Shaping a minibinder for a Flavobacteriaceae sigma factor sensor

The target was a Flavobacteriaceae protein annotated as a sensor of an ECF-type sigma factor, or possibly one domain of it. Its binding site was a helical surface where lysines and arginines surrounded exposed hydrophobic side chains.

Target sequence: MIMNRRLLIVFVFLMGINWFYAQRPAKDRIKALKVAYLTEQLSLTKEEAQQFWPVYNEHEDALEDIRKKERQQFGSRFEDMSNVSENEAAKMIDRYINLQAEKLEIENEFIKGLQGVIPSKKVIQLFRAENNFKKRLLQQYRKRQGGG

Starting minibinder, 71 residues: SLEETHRELMKLFNEAKTPQAKAAVAERMLQALFHALDTGEADPLDVDEFAADVLEASDQVYAEKKAQANQ

Computed backbone of the complex, before any changes:
Amino acid sequence: MIMNRRLLIVFVFLMGINWFYAQRPAKDRIKALKVAYLTEQLSLTKEEAQQFWPVYNEHEDALEDIRKKERQQFGSRFEDMSNVSENEAAKMIDRYINLQAEKLEIENEFIKGLQGVIPSKKVIQLFRAENNFKKRLLQQYRKRQGGG
Amino acid sequence: SLEETHRELMKLFNEAKTPQAKAAVAERMLQALFHALDTGEADPLDVDEFAADVLEASDQVYAEKKAQANQ
Repeated sequence: MIMNRRLLIVFVFLMGINWFYAQRPAKDRIKALKVAYLTEQLSLTKEEAQQFWPVYNEHEDALEDIRKKERQQFGSRFEDMSNVSENEAAKMIDRYINLQAEKLEIENEFIKGLQGVIPSKKVIQLFRAENNFKKRLLQQYRKRQGGG
Repeated sequence: SLEETHRELMKLFNEAKTPQAKAAVAERMLQALFHALDTGEADPLDVDEFAADVLEASDQVYAEKKAQANQ
């Protein structure tokens, strides 16, 4: 019994570690593809890229944080509202409004930050390039699924 | 909405019994995402969340089809 419990604990721990590593290599590969694609599509010079990527990466981190916050505040199914007071409902509305304002601030800071490090024309081109990257990635997955 | 479509299609994907059925659901997910990207009407954060699930689903379908072919 004791050996089975110890083996089970070690097995669960090793499975958790393997799952974590498997996800990191895939995420890193997608990031590397995005870096190559955006650098080429925006024709970033060496100097522009050195200033652009810290701003871009900081923004990606901010988006991840706000997405987690949104799920924490609004991700679970709402319970029966009959147990929610008017004051609690008003606070829920305030949190929603504040979250939308925070999302807008994150985007505004990103755009202004980019304008300080690359030409505004390239900032506009970034929005098109990001959409095109997503489409190209999804198209590669579609071809793999539909391939004969 | 995109969020509703995402939730419904993930349910169908998880309930599908064969790699071929899963692939059909994944294709519907891709079509919804391409539409959202083309129109620009959906919240970009919702698009990113759905896209992450679709990529993971596509990897699963690929792996299951590969395993099936080796039998």

The binder began with Leu30, Leu33, Phe34 and Leu37 of its second helix lying against the target stretch from Lys134 to Arg142. Its third helix placed Leu45 near target Leu63 and Arg67, and Leu55 against target Ile30, Leu137 and Tyr141. Each step below altered the best design so far, the baseline, and was compared with it. All structures and binding effects were computed, not measured.

The first change, Leu30→Asn, appeared detrimental to predicted binding. In helix 2, the leucine had rested against target Leu138 and Arg142, whereas the asparagine variant could not be placed reliably on the target. A short, polar amide was probably a poor cover for a leucine and the hydrocarbon stem of an arginine. Leu30 stayed.

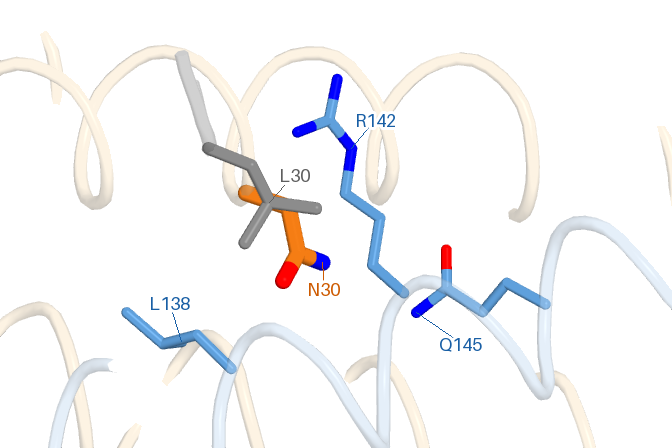
Leu30→Asn, with the old side chain in gray, the new one in orange, and target Leu138, Arg142 and Gln145 in blue. These views use one predicted model apiece and draw its polar contacts as dashes; the text counts only contacts that most of the models share.

The computed verdict on Ala26→Tyr together with Phe34→Trp was greatly reduced binding. Binder Ala26 had only grazed target Gln145, while Phe34 had spread across target Lys135, Leu138, Gln139 and Arg142. With both helix 2 residues enlarged, no dependable binding arrangement emerged. Crowding was a plausible cause, but neither change could be blamed individually, and both were dropped.

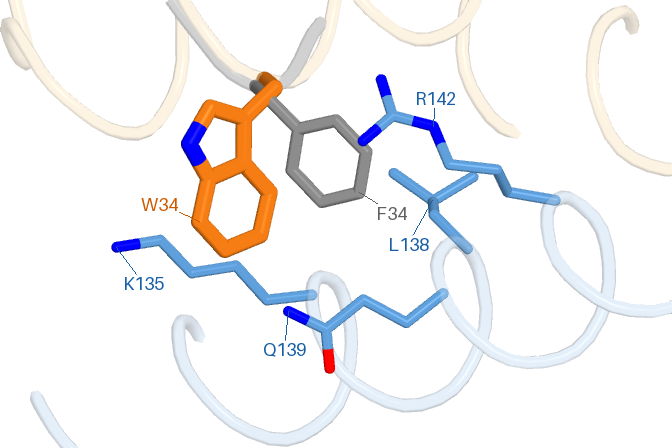
Phe34→Trp, with the variant laid onto the earlier design's pose, beside target Lys135, Leu138, Gln139 and Arg142.

The next mutant carried Ala52→Ile; predicted binding was enhanced. This helix 3 alanine had made no lasting contact, and the longer isoleucine just reached target Ile30. Elsewhere, binder Phe34 lost its packing against target Lys135. Extra hydrophobic surface may have helped, although so light a touch hardly explained the gain. Ile52 entered the baseline.

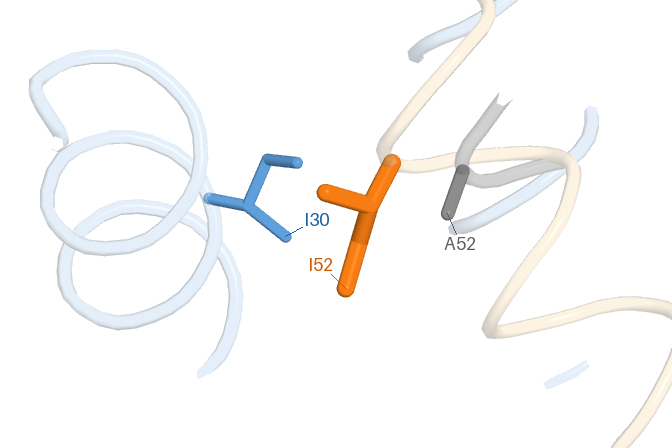
Ala52→Ile, shown with target Ile30.

Ala26→Leu combined with Leu30→Phe appeared beneficial to modelled binding. On helix 2, Leu26 settled against target Gln145, which the alanine had scarcely reached. Phe30 retained the contacts with target Leu138 and Arg142 and added Tyr141. The larger nonpolar side chains seemed to cover this patch more fully, though their contributions could not be separated. Both were carried forward.

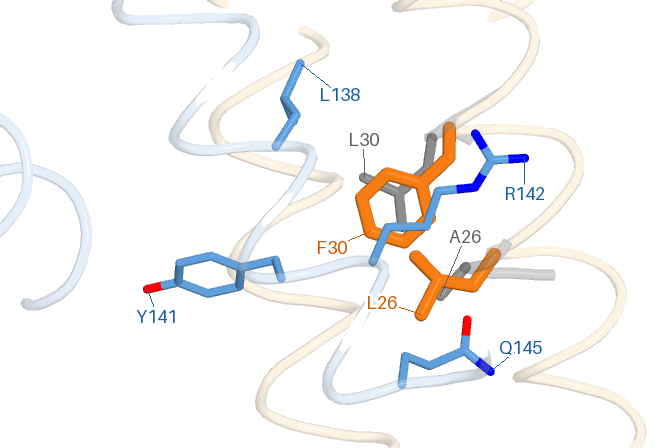
Leu30→Phe and Ala26→Leu, shown with target Leu138, Tyr141, Arg142 and Gln145.

The verdict on Asp38→Ala was essentially unchanged predicted binding. The helix 2 aspartate had formed a salt bridge with target Lys135, and alanine offered no stable contact in its place. Surface charge pairs often contribute little because water solvates the separated partners well, which may have been the case here. The baseline kept Asp38.

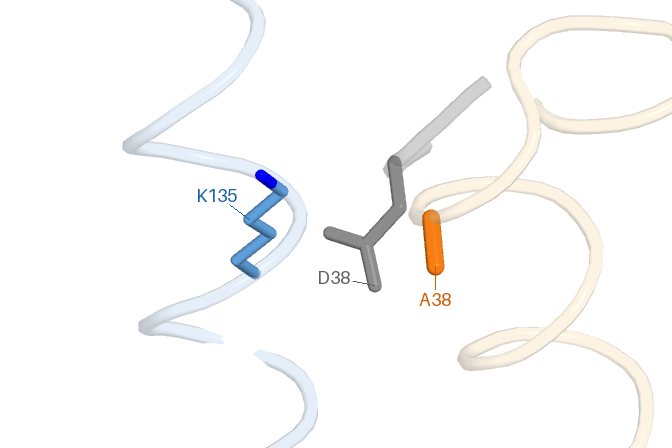
Asp38→Ala, shown with target Lys135.

In the Asp43→Gln mutant, computed binding was preserved. Sitting in the loop before helix 3, the aspartate had paired with target Lys103 but also lain near the negative charge of target Glu70. Glutamine engaged neither, so losing an attraction and a repulsion may have balanced out. Binder Ser58 and Val61 gained contacts with target Gln145, while Ser58 left target Tyr141. The change was not retained.

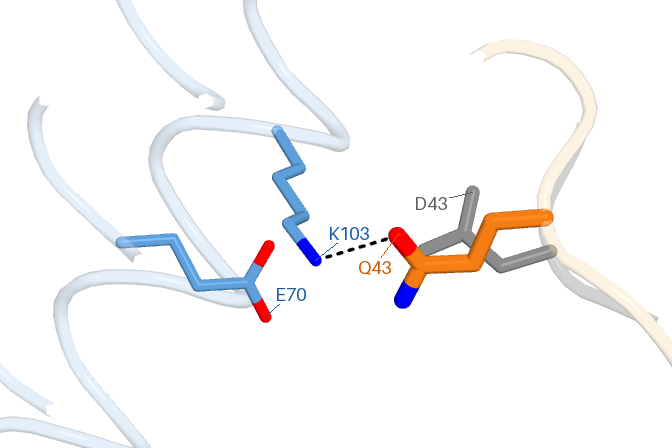
Asp43→Gln, shown with target Glu70 and Lys103.

Leu45→Met appeared inconsequential for predicted binding. The helix 3 leucine had leaned on target Leu63 and Arg67, and the more flexible methionine held only Arg67. Farther along the helix, Ser58 gained hydrogen bonds to target Gln145. These shifts brought no evident net advantage, and Leu45 remained.

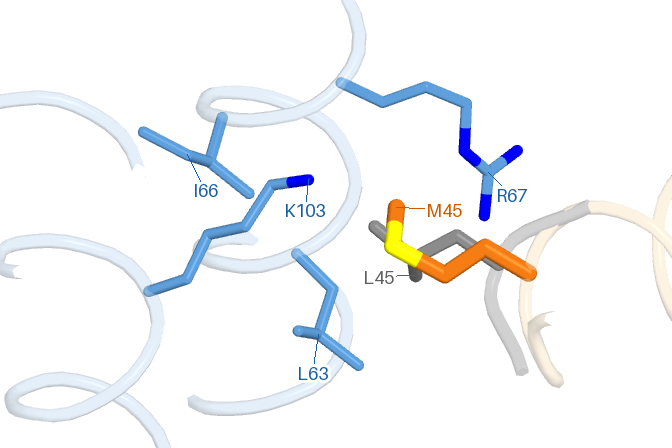
Leu45→Met, shown with target Leu63, Ile66, Arg67 and Lys103.

For Glu56→Phe, the modelled verdict was little change in binding. The glutamate, also in helix 3, had skimmed target Arg24 and Ala26, and the phenyl ring made firmer contact with that alanine. Binder Ser58 and Val61 again engaged target Gln145. The contacts did not explain why this added packing brought no benefit, and the baseline kept Glu56.

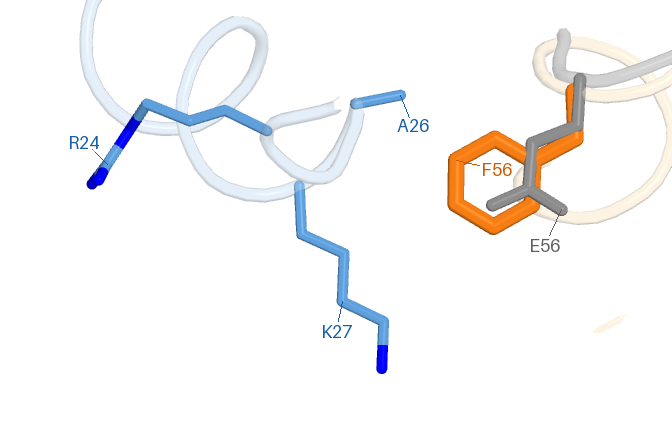
Glu56→Phe, shown with target Arg24, Ala26 and Lys27.

The next step introduced Leu55→Val; predicted binding was greatly enhanced. Leucine had contacted target Ile30, Leu137, Leu138 and Tyr141. Valine kept Ile30 and Tyr141, gave up the leucines and picked up target Ala26. Its shorter side chain may have let helix 3 sit more comfortably against the target. Binder Ser58 and Val61 also gained contacts with target Gln145, but those had appeared in neutral steps and were unlikely to explain the gain alone. Val55 joined the baseline.

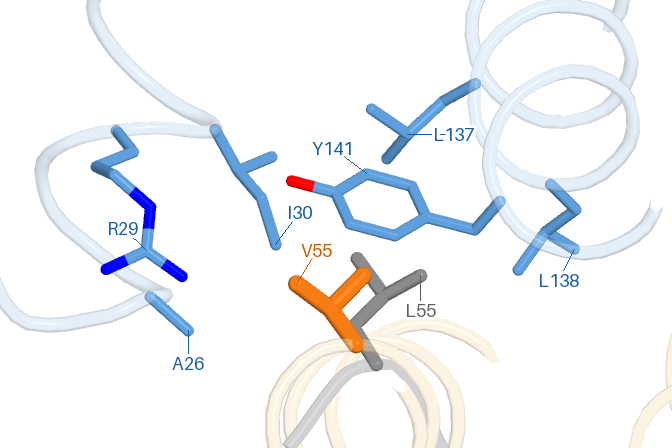
Leu55→Val, shown with target Ala26, Arg29, Ile30, Leu137, Leu138 and Tyr141.

Ser58→Ala appeared to matter little for computed binding. Removing this helix 3 hydroxyl eliminated side-chain hydrogen bonds to target Arg144 and Gln145. The backbone hydrogen bonds to those residues survived, as did packing against target Tyr141, suggesting that the hydroxyl was dispensable. With nothing gained, Ser58 stayed.

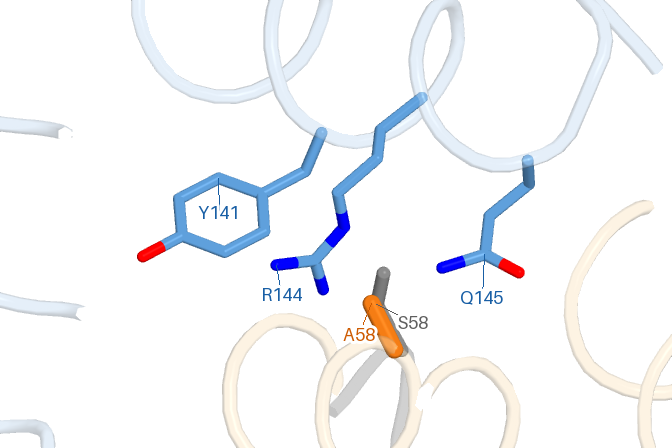
Ser58→Ala, shown with target Tyr141, Arg144 and Gln145.

The predicted verdict on Glu3→Asn with Asp43→Glu was roughly unchanged binding. In helix 1, position 3 exchanged a faint contact with target Arg71 for a faint one with Arg67. In the loop, Glu43 only brushed target Lys103, where aspartate had made a salt bridge. Meanwhile, target Arg24 gained packing from binder Ile52 and salt bridges from binder Asp53 and Glu56. Gains and losses may have offset each other, and neither change was kept.

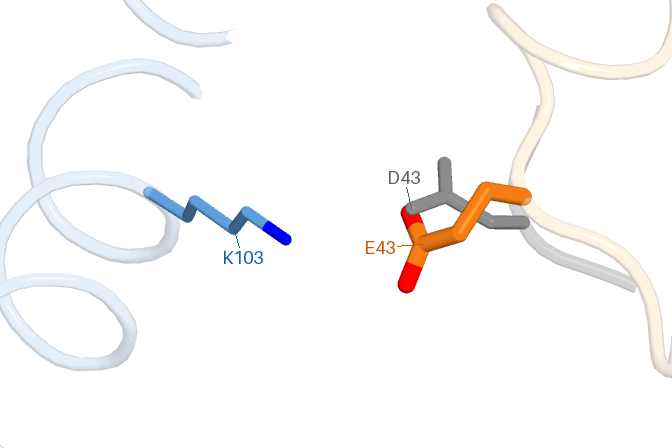
Asp43→Glu, shown with target Lys103.

With Phe34→Glu, modelled binding was preserved. The helix 2 ring had covered target Leu138, Gln139 and Arg142, whereas glutamate lay against Arg142 alone and formed a salt bridge with it. Target Gln145 also gained contact with binder Phe30 and lost it with binder Val61. The new charge pair plausibly compensated for the lost hydrophobic packing, but the baseline retained Phe34.

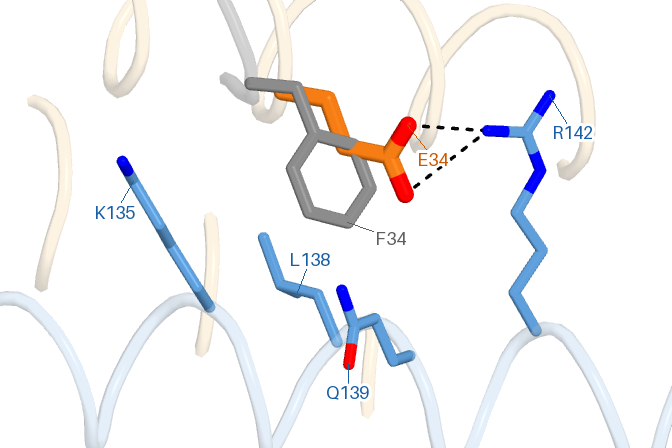
Phe34→Glu, shown with target Lys135, Leu138, Gln139 and Arg142.

Leu45→Gln appeared neutral for predicted binding. Glutamine still rested on target Arg67 and replaced the packing against target Leu63 with a hydrogen bond to its backbone. Nearby, binder Asp43 lost its salt bridge to target Lys103. The position seemed able to accommodate a polar group that had a partner, but the change was not adopted.

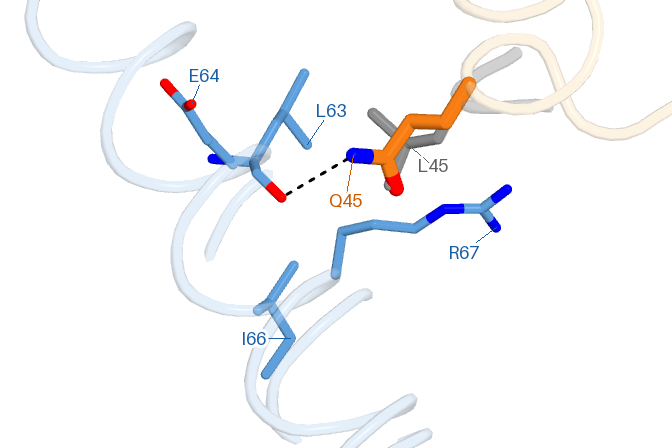
Leu45→Gln, shown with target Leu63, Glu64, Ile66 and Arg67.

The computed verdict on Glu3→Leu was about the same binding. The helix 1 glutamate had made only glancing contact with target Arg71, and leucine found no consistent partner. In this baseline, the position was probably too peripheral for its charge to matter much. Glu3 remained.

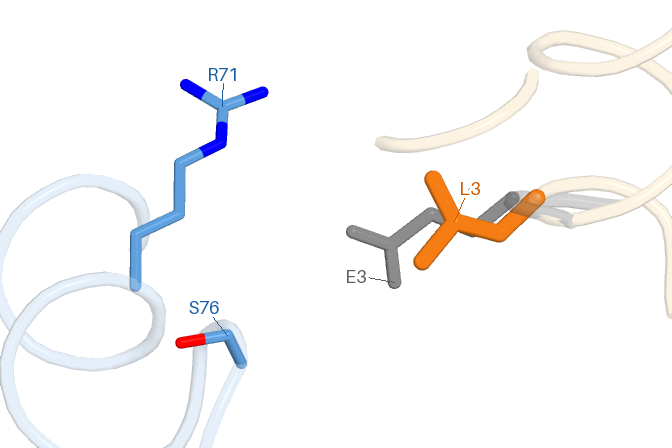
Glu3→Leu, shown with target Arg71 and Ser76.

Another mutant carried Leu45→Val; predicted binding was enhanced. Valine maintained the leucine's contacts with target Leu63 and Arg67 and added Glu64. Target Arg67 also gained a salt bridge from binder Glu3 and packing from binder Asp43, while binder Phe34 regained target Lys135. Since the longer methionine and glutamine had been neutral here, a compact side chain may have allowed a closer fit. Val45 became part of the baseline.

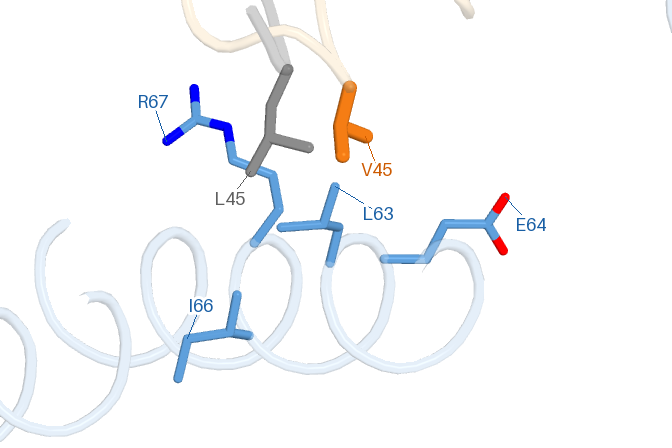
Leu45→Val, shown with target Leu63, Glu64, Ile66 and Arg67.

Leu37→Glu appeared strongly detrimental to predicted binding. The helix 2 leucine had nestled against target Lys134 and Lys135, but glutamate hardly engaged them despite its opposite charge. Binder Glu3 also lost its salt bridges to target Arg67 and Arg71, and binder Phe34 slipped off target Lys135. Lysine has a long hydrocarbon stem, and this position probably needed to cover those stems more than to attract their charged tips. Leu37 was kept.

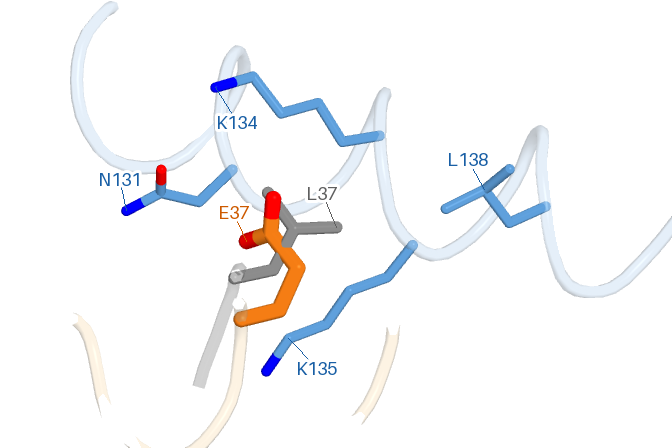
Leu37→Glu, shown with target Asn131, Lys134, Lys135 and Leu138.

The best design overall combined Ala26→Leu, Leu30→Phe, Leu45→Val, Ala52→Ile and Leu55→Val. Its predicted binding was far better than that of the starting design, and its interface was modelled with confidence.

Final sequence: SLEETHRELMKLFNEAKTPQAKAAVLERMFQALFHALDTGEADPVDVDEFAIDVVEASDQVYAEKKAQANQ

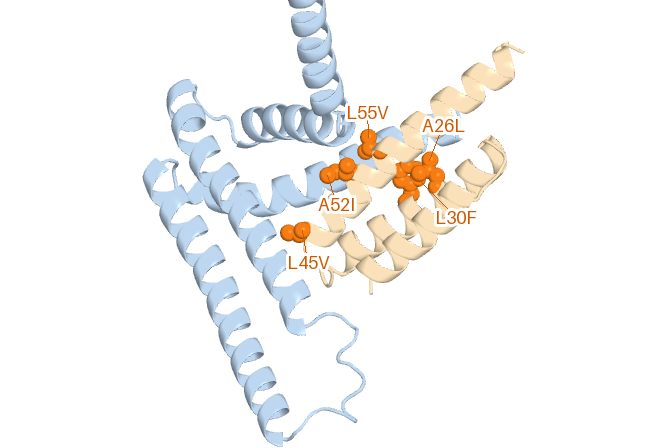
The whole final complex, with the target in pale blue, the binder in pale orange, and side chains that differ from the start as orange spheres.

Taken together, the predictions favored a well-fitted hydrophobic face on helix 2. Binder Phe30 covered target Leu138, Tyr141 and Arg142, flanked by Leu26 on target Gln145 and Leu33 on target Leu138, although Phe30 and Leu26 were only tested as a pair. Binder Leu37 supplied nonpolar packing against target Lys134 and Lys135. Position 34 was more permissive, accepting either phenylalanine or glutamate.

On helix 3, the predictions favored beta-branched side chains of the appropriate size. Valine outperformed leucine at binder position 45 and especially at 55. Isoleucine outperformed alanine at 52, where it ended up against target Lys27. Acidic binder residues, including Glu27, Asp46, Asp48, Glu49 and Asp59, paired with the surrounding target lysines and arginines. Those particular residues were never varied, and the salt bridges from binder Asp38 and Asp43 could each be removed at little predicted cost.

The changes to avoid, according to the predictions, were a small polar residue such as asparagine at binder position 30, a glutamate at 37, and the bulky combination of Tyr26 with Trp34. For all the target's positive charge, the modelled gains came from nonpolar side chains that suited the available space: larger at 52 and at 26 and 30 together, and smaller at 45 and 55.